Engineer: The target is gluconate 2-dehydrogenase subunit 3 from Pseudovibrio: MYFRLLIIGLLCASAPAMAATQAIKTETIRIQRPKAEQFPLLDEDFNRDTSLEDALDNEFAEEPPLPKLEVFYDDTGLPEAVKVTRAALIEIARSGDVSALAPLFAKQEQPPELSFTPVRDPVGFLKDSSGDGEGHEILAILLDIVTAGYLRLNEGTEEETYVWPYFARYPLHDLTPSQKVEMYQIVTAADYYEMLDYGAWTFYRLGISKNGDVRSFIAGD

The starting nanobody, numbered sequentially: QVQLVESGGGLVQAGDSLRLACAASGIAFRYYSMGWFRQAPGKEREYIARINPGGGYTYYADSVKGRYTISRDNAKNTAYLQMNSLKPEDTANYYCAADIGGGVIGKNEPYTYWGQGTQVTVSS

Computed backbone of the complex, before any changes:
């Protein structure tokens, strides 16, 4: 397991990347709040009855629960086109040859989003984003995230997208201990605390459409 | 069940200000990043601003930086976009969107929830 990875996601913010395998002891706090499902009906309570303040009692409802997100680990449920692309990305990442991404991207009608600003030279951009200037670090990141668990977003629509790692669209403050171990295979504890303070995943994430096109491989806030 | 409802759009003159609001229901709002997008006729949708769940970190596209301010009130489940010094090129339909996670959600990345939009028209 490599803790060296840090913060490529904060690269555009230019914070100094701390090299480090800081095996920081984490915190284990937890929170907190009752999550009722989308409607607060039967969940606990909301009902204490009574009245008092109108806007409050009437206005709402205790907070709805966070959505129940189904995390997948097995590629047998991926559409065939997505499996093919994922396998190609894994093979390219293991080969160490970032230039091999160019022909894979060139076949797509829409180029993948690699930055929030337009990118004309994807391979050059990825090398520049890599801490070693050669693209090996960015390929290691790609491999780490594309072999992690994933989410299926907007299923059944034309925007159906498969997103790696699932942490990119998951409540980070609500991770189980086992999920934290999964996450720490990708980012450090320092990264996690920064993202938790930010309130969202800011490291790399990969999106593949249901037809196998890479929609995005991007980081940042 | 989940709804994001924008309000505050309208017709104004160049140089005027407007404040848009996005009222959310059906989500635990304080855990969601909120974004604002706009789309002018015949153009691609433009990502213009975002605020993290806690409200302390914001992002603005260069086209609006310095003129627009995003904010949120987690007690009211509402995000806001204050738009100052409006120009005719700011004319567009303005949408809010919400998602758990992700940093700046790029134009190829899906948001889970979207509002229906509110029109802002800036005349010369």
């Amino acid at each position: 397991m490599y803790f060296r990875l840090l913060i490529i996601g904060l690269l555009c913010a230019s914070a100094p990347a701390m090299a480090a395998t800081q095996a920081i002891k984490t915190e284990t706090i937890r929170i907190q709040r009752p999550k009722a499902e989308q409607f607060p009906l039967l969940d606990e309570d909301f009902n204490r009855d009574t009245s008092l303040e109108d806007a409050l009692d009437n206005e709402f409802a205790e907070e709805p629960p966070l959505p129940k997100l189904e995390v997948f680990y097995d590629d047998t449920g991926l559409p065939e086109a997505v499996k093919v692309t994922r396998a190609a990305l894994i093979e390219i990442a293991r080969s160490g040859d970032v230039s091999a991404l160019a022909p894979l991207f060139a076949k797509q009608e829409q180029p993948p989003e690699l930055s929030f600003t337009p990118v004309r030279d994807p391979v050059g951009f990825l090398k520049d984003s890599s801490g070693d200037g050669e693209g090996h670090e960015i390929l290691a990141i790609l491999l780490d995230i594309v072999t992690a668990g994933y989410l299926r977003l907007n299923e059944g629509t034309e925007e159906e997208t498969y997103v790696w790692p699932y942490f990119a669209r998951y409540p980070l403050h609500d991770l189980t201990p086992s999920q934290k171990v999964e996450m720490y295979q990708i980012v450090t504890a320092a990264d996690y605390y920064e993202m938790l303070d930010y309130g969202a995943w800011t490291f790399y994430r990969l999106g593949i459409s249901k037809n196998g096109d890479v929609r995005s491989f991007i980081a940042g806030d | 069940q989940v709804q994001l409802v924008e309000s505050g759009g309208g017709l104004v003159q160049a140089g005027d200000s407007l404040r848009l609001a996005c009222a959310a229901s059906g989500i635990a709002f304080r855990y969601y990043s909120m974004g604002w997008f706009r789309q002018a006729p015949g153009k691609e949708r433009e990502y213009i601003a975002r605020i993290n769940p806690g409200g302390g970190y914001t992002y603005y596209a260069d086209s609006v930086k310095g003129r627009y301010t995003i904010s949120r009130d987690n007690a009211k489940n509402t995000a806001y976009l204050q738009m100052n010094s409006l120009k005719p090129e700011d004319t567009a339909n303005y949408y809010c969107a919400a998602d758990i996670g992700g940093g700046v959600i790029g134009k190829n990345e899906p948001y889970t929830y979207w509002g229906q939009g509110t029109q802002v028209t800036v005349s010369s």

Analyst: All structures and outcomes here are computed, not measured, with binding judged from scores of the predicted interfaces.

Engineer: The first trial mutates the binder with Y31->S in CDR1, P53->Q in CDR2 and I105->W in CDR3. What happens?

Analyst: It is predicted to impair binding severely. Originally, Y31 hydrogen-bonds to target R33 and lies against L66 and H173, P53 meets target G199, and I105 is marginal. The variant cannot be placed reliably, so contacts cannot identify the cause. The starting design stays.

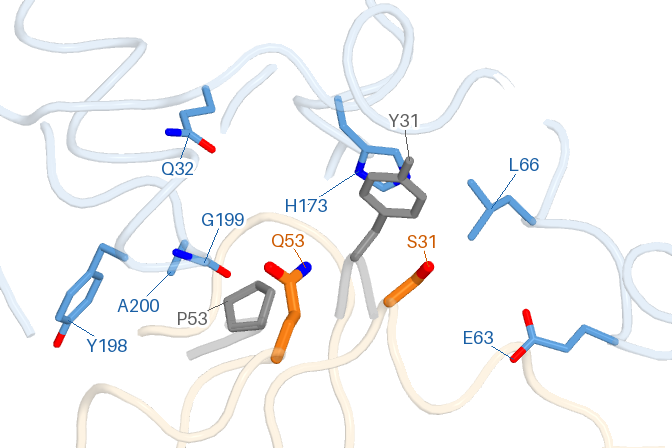
Y31->S and P53->Q near target L66, H173 and G199, with old side chains gray, new ones orange and target residues blue. Throughout, dashed lines are the polar contacts of just the one model drawn; the description keeps to bonds found in a majority of the models.

Engineer: What about D99->A, I100->L and K107->Q in CDR3?

Analyst: The modelled interface improves, making this the current lead. A99 gives up a salt bridge with target R169. L100 keeps target P67 but trades Y170 and P171 for L69, a hydrophobic partner suited to leucine. Q107 retains the backbone hydrogen bond to target E113. The pose shifts, and no mutation can be credited alone.

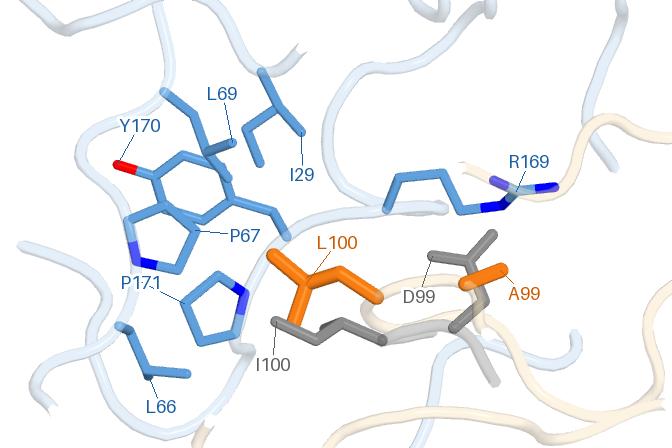
I100->L and D99->A near target P67, L69 and R169.

Engineer: And T112->D alone, in CDR3?

Analyst: It is superior by the score and is carried forward. Threonine only grazes target N154, whereas aspartate forms a salt bridge with target R169. As the pose adjusts, binder L100 gains a backbone hydrogen bond to that arginine. The new charge pairing probably drives the gain.

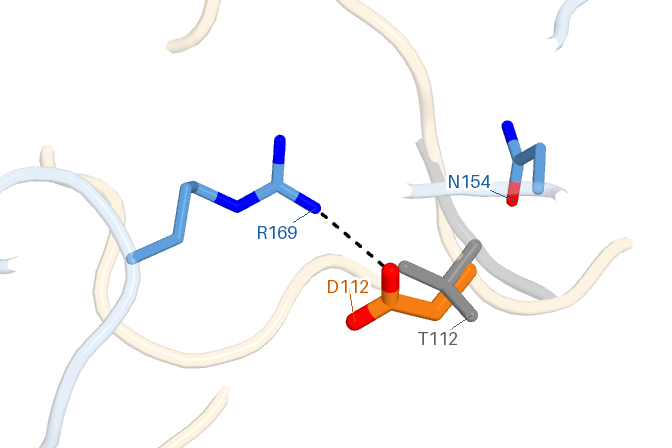
T112->D near target N154 and R169, with the old binder overlaid on the new pose.

Engineer: How do V104->I, G106->A and Y111->F in CDR3 fare?

Analyst: Together they are predicted to improve binding, and they join the current lead. I104 keeps target F116 and the backbone bond to R205 while also reaching D221. A106 sets a methyl against target F116, and F111 preserves the backbone bond to target N154. Snugger nonpolar packing around F116 may explain the gain.

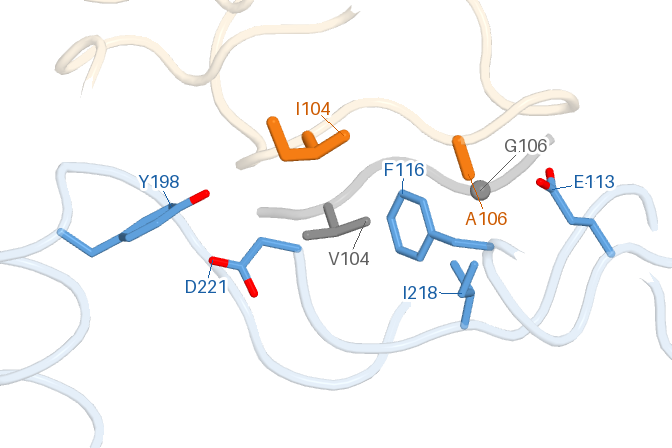
V104->I and G106->A near target F116 and D221.

Engineer: Next, G103->D, I104->Q and A106->L in CDR3?

Analyst: The modelled interface deteriorates, so these are dropped. D103 hydrogen-bonds to target Y198, and L106 extends to target E113 and I218. However, polar Q104 loses the packing against target F116 and D221, and binder Y59 loses its hydrogen bond to the F116 backbone. Those losses may outweigh the additions.

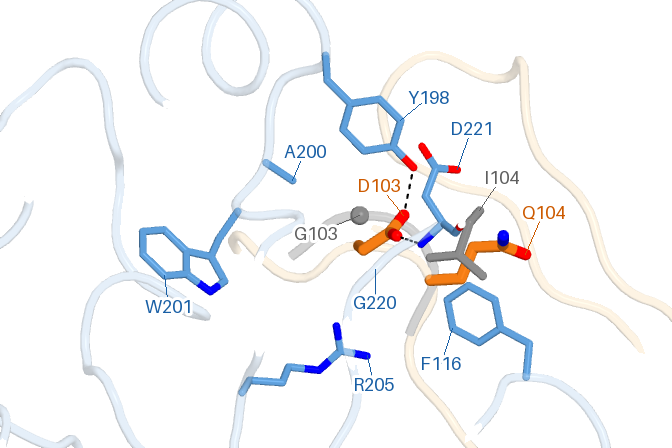
G103->D and I104->Q near target F116, Y198 and D221.

Engineer: What of R50->P in CDR2, with A99->R and G103->Y in CDR3?

Analyst: That is far inferior by the score. P50 loses arginine's faint contact, R99 sits against like-charged target R169, and Y103 spreads across target F116, Y198 and D221. Binder N52 and Y59 lose their contacts. Charge repulsion, added bulk or a backbone strained by proline could each contribute.

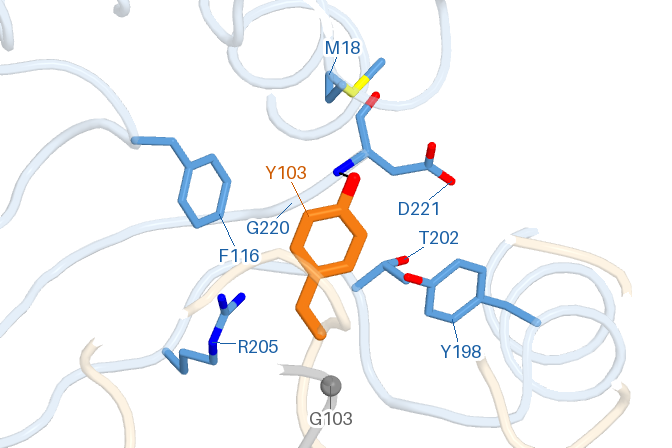
G103->Y near target F116, Y198 and D221.

Engineer: Does Q107->N in CDR3 matter?

Analyst: Predicted binding is essentially unchanged. The shorter amide keeps the backbone bond to target E113 and adds hydrogen bonding and packing there, without evident benefit. The current lead retains Q107.

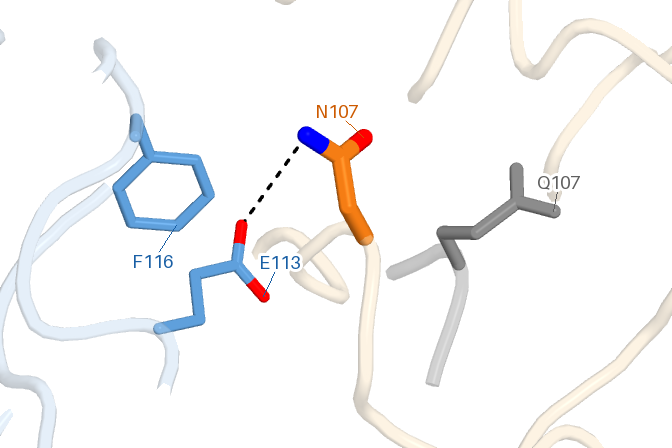
Q107->N near target E113 and F116.

Engineer: How about L100->I, G101->D and F111->N in CDR3?

Analyst: The modelled interface deteriorates sharply. D101 hydrogen-bonds to target H173 and the L172 backbone, but I100 leaves target P67 and L69, and N111 exchanges the backbone bond to target N154 for contact with L153. Binder I104 also loses its bond to target R205, suggesting a displaced loop.

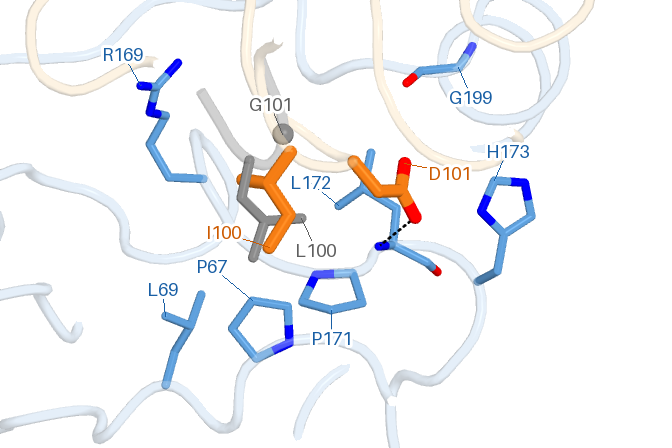
G101->D and L100->I near target P67, L69, L172 and H173.

Engineer: And Y31->M in CDR1, with G56->P and Y59->N in CDR2?

Analyst: This trial is inferior by the score. M31 keeps target L66 but loses H173, and position 56 still has no stable partner. N59 gives up tyrosine's packing and hydrogen bond at target F116, perhaps because asparagine is too short.

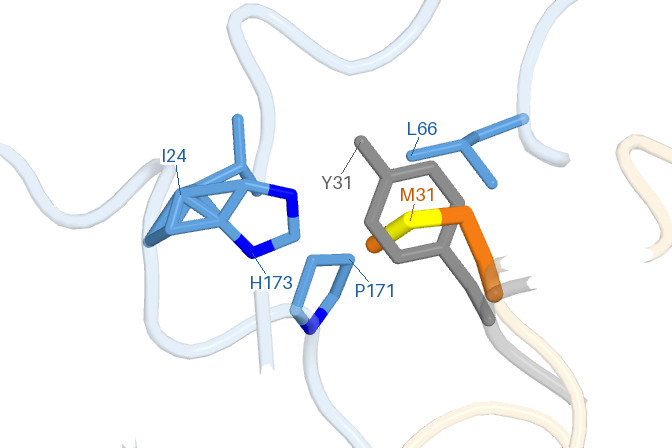
Y31->M near target L66 and H173.

Engineer: What about Y31->R, Y59->W and A106->Y, one in each CDR?

Analyst: They are predicted to impair binding greatly. R31 trades target H173 for a salt bridge with D174, and Y106 hydrogen-bonds to the target backbone at A219 and G220. W59, lacking tyrosine's hydroxyl, loses the bond to target F116 and merely brushes it. The new contacts apparently cannot compensate.

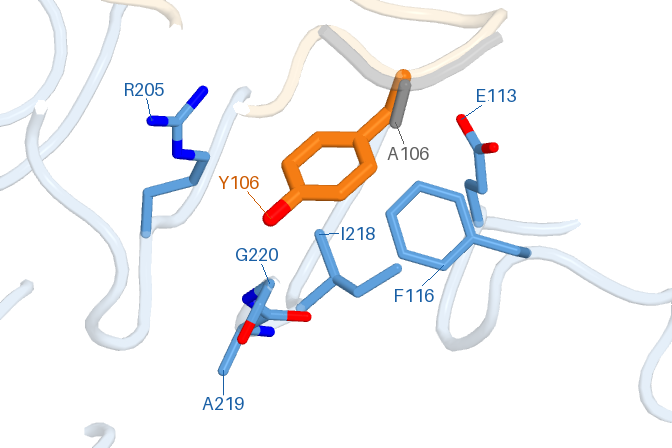
A106->Y near target F116, A219 and G220.

Engineer: Then Y31->I and Y59->N, with P110->Q in CDR3?

Analyst: The modelled interface deteriorates badly, and the binder sits differently. I31 loses target H173, while N59 has no lasting contact. Q110 forfeits proline's packing against target L153 and T161 and its backbone bond to R169. Proline's rigid ring may help shape this loop.

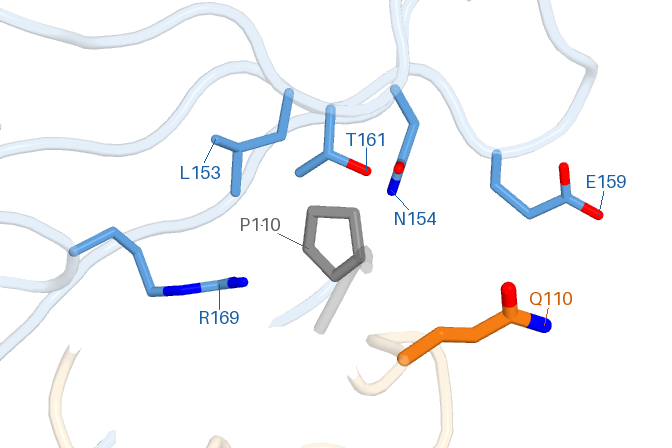
P110->Q near target L153, T161 and R169.

Engineer: How do P53->H in CDR2 and I104->V and E109->N in CDR3 compare?

Analyst: They are much inferior by the score. H53 moves from target A200 to G199, and V104 loses target F116 while its backbone bond switches from R205 to D221. Neutral N109 cannot keep the salt bridge with target R205. An earlier lead tolerates valine at 104, so the other mutations seem likelier causes.

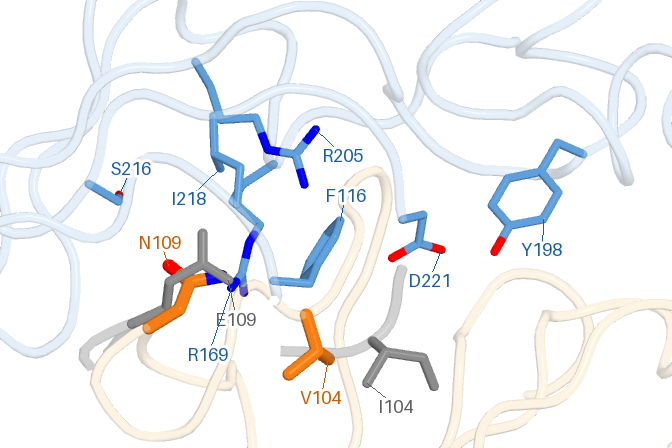
I104->V and E109->N near target F116, R205 and D221.

Engineer: What does L100->W in CDR3 do by itself?

Analyst: It is predicted to impair binding heavily. Tryptophan keeps target P67 and L69 and adds L66 and P171, but loses the backbone bond to R169. The large ring may gain surface at the expense of backbone positioning.

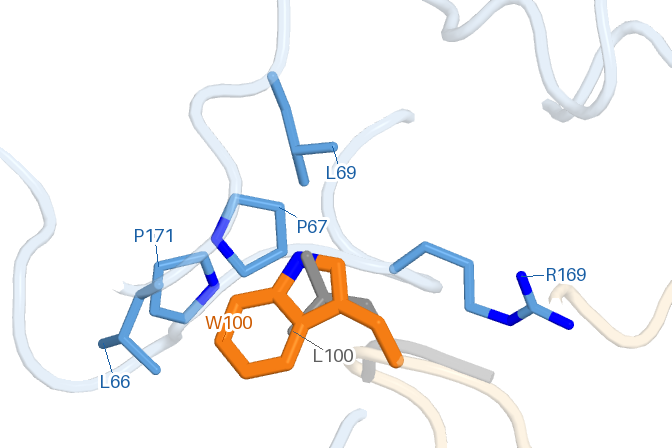
L100->W near target L66, P67, L69, R169 and P171.

Engineer: And Y32->I, N52->R and E109->W, across the CDRs?

Analyst: This variant is far inferior by the score. In the current lead, Y32 skims target P67, N52 rests against target Y198, and E109 pairs with target R205. Tryptophan cannot supply that charge, but no dependable pose emerges, leaving the cause uncertain.

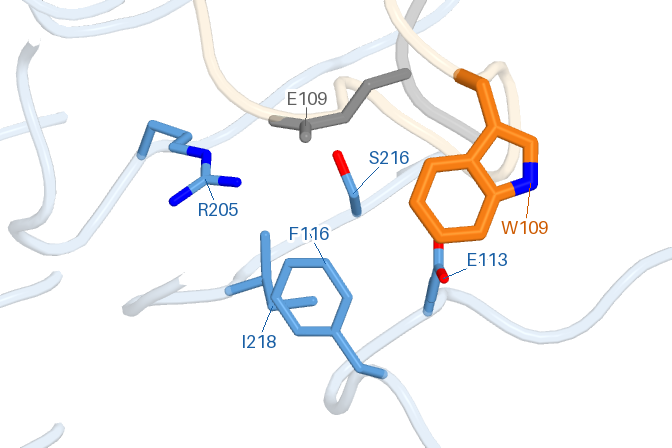
E109->W near target F116 and R205, with the variant overlaid on the earlier pose.

Engineer: What about R30->K in CDR1, G56->W in CDR2 and P110->Y in CDR3?

Analyst: The modelled interface deteriorates markedly. K30 loses the salt bridge with target E63 despite keeping its charge. W56 gains target Y198 and the D197 backbone, but Y110 loses target L153, and neighbouring binder F111 loses its bond to target N154. Tyrosine may fit poorly in proline's place.

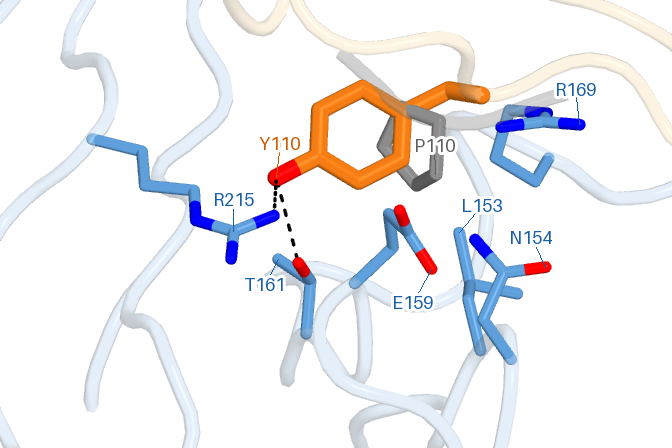
P110->Y near target L153, N154 and T161.

Engineer: And E109->N on its own?

Analyst: It is predicted to impair binding severely. The salt bridge with target R205 disappears, the pose shifts, and binder Y59 and A106 leave target F116. This mutation alone could account for the earlier combination containing it, and glutamate's charge probably anchors the loop.

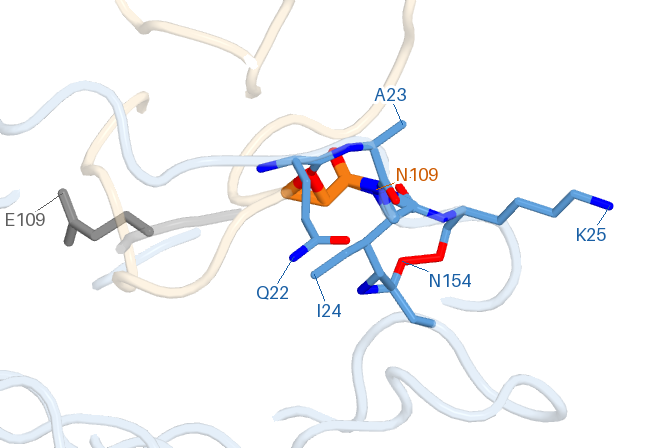
E109->N with target Q22, I24, K25 and N154, and the old binder overlaid on the new pose.

Engineer: What about I105->W alone?

Analyst: By the score, it is greatly inferior. Isoleucine only grazes target F116, and tryptophan finds no consistent partner, so direct contacts explain little. The pose shifts and binder Y59 loses target F116, suggesting the bulk disturbs the loop's shape.

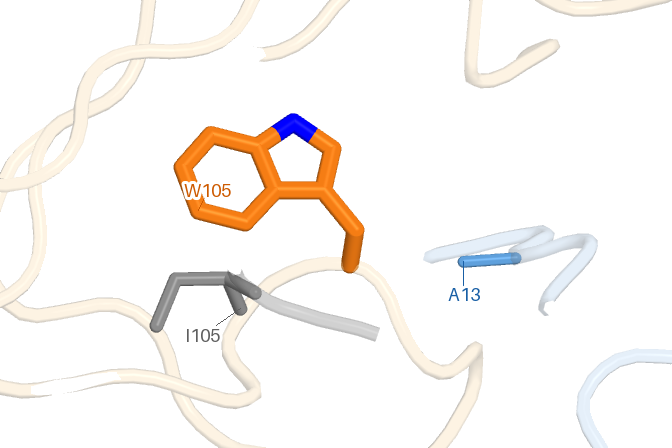
I105->W with target A13, and the old binder overlaid on the new pose.

Engineer: Which design is best overall?

Analyst: The current lead, carrying D99->A, I100->L, V104->I, G106->A, K107->Q, Y111->F and T112->D. It is far superior to the start by the score, with a confidently predicted interface.

Its sequence is: QVQLVESGGGLVQAGDSLRLACAASGIAFRYYSMGWFRQAPGKEREYIARINPGGGYTYYADSVKGRYTISRDNAKNTAYLQMNSLKPEDTANYYCAAALGGGIIAQNEPFDYWGQGTQVTVSS

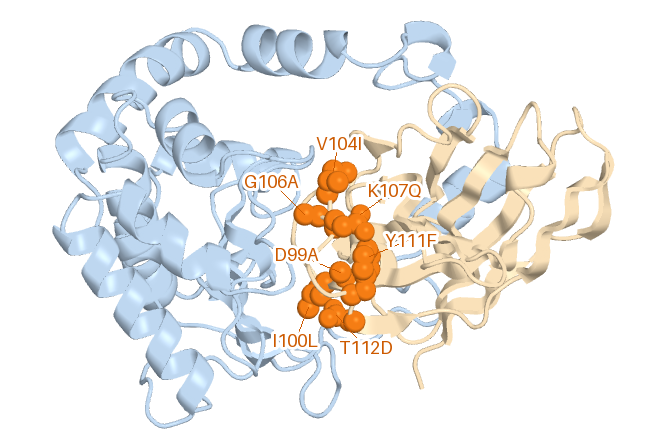
The whole final complex, with the target pale blue, the binder pale orange and side chains differing from the start as orange spheres.

Engineer: So what does this target want from a binder?

Analyst: The predictions favor acidic CDR3 side chains facing the target's arginines: E109 for R205 and D112 for R169. They also favor moderately sized nonpolar residues, with L100 against target P67 and L69, I104 and A106 against target F116, and P110 against target L153 and T161. CDR3 backbone bonds to target E113, N154, R169 and R205 accompany these contacts, and either glutamine or asparagine serves at binder position 107.

Outside CDR3, the favored design keeps arginine at 30 for target E63, tyrosine at 31 for target L66 and H173, and tyrosine at 59 for target F116, though none is tested alone.

The predictions argue against removing the charge at binder position 109, placing tryptophan at 100 or 105, or adding contacts at the cost of established salt bridges and backbone hydrogen bonds.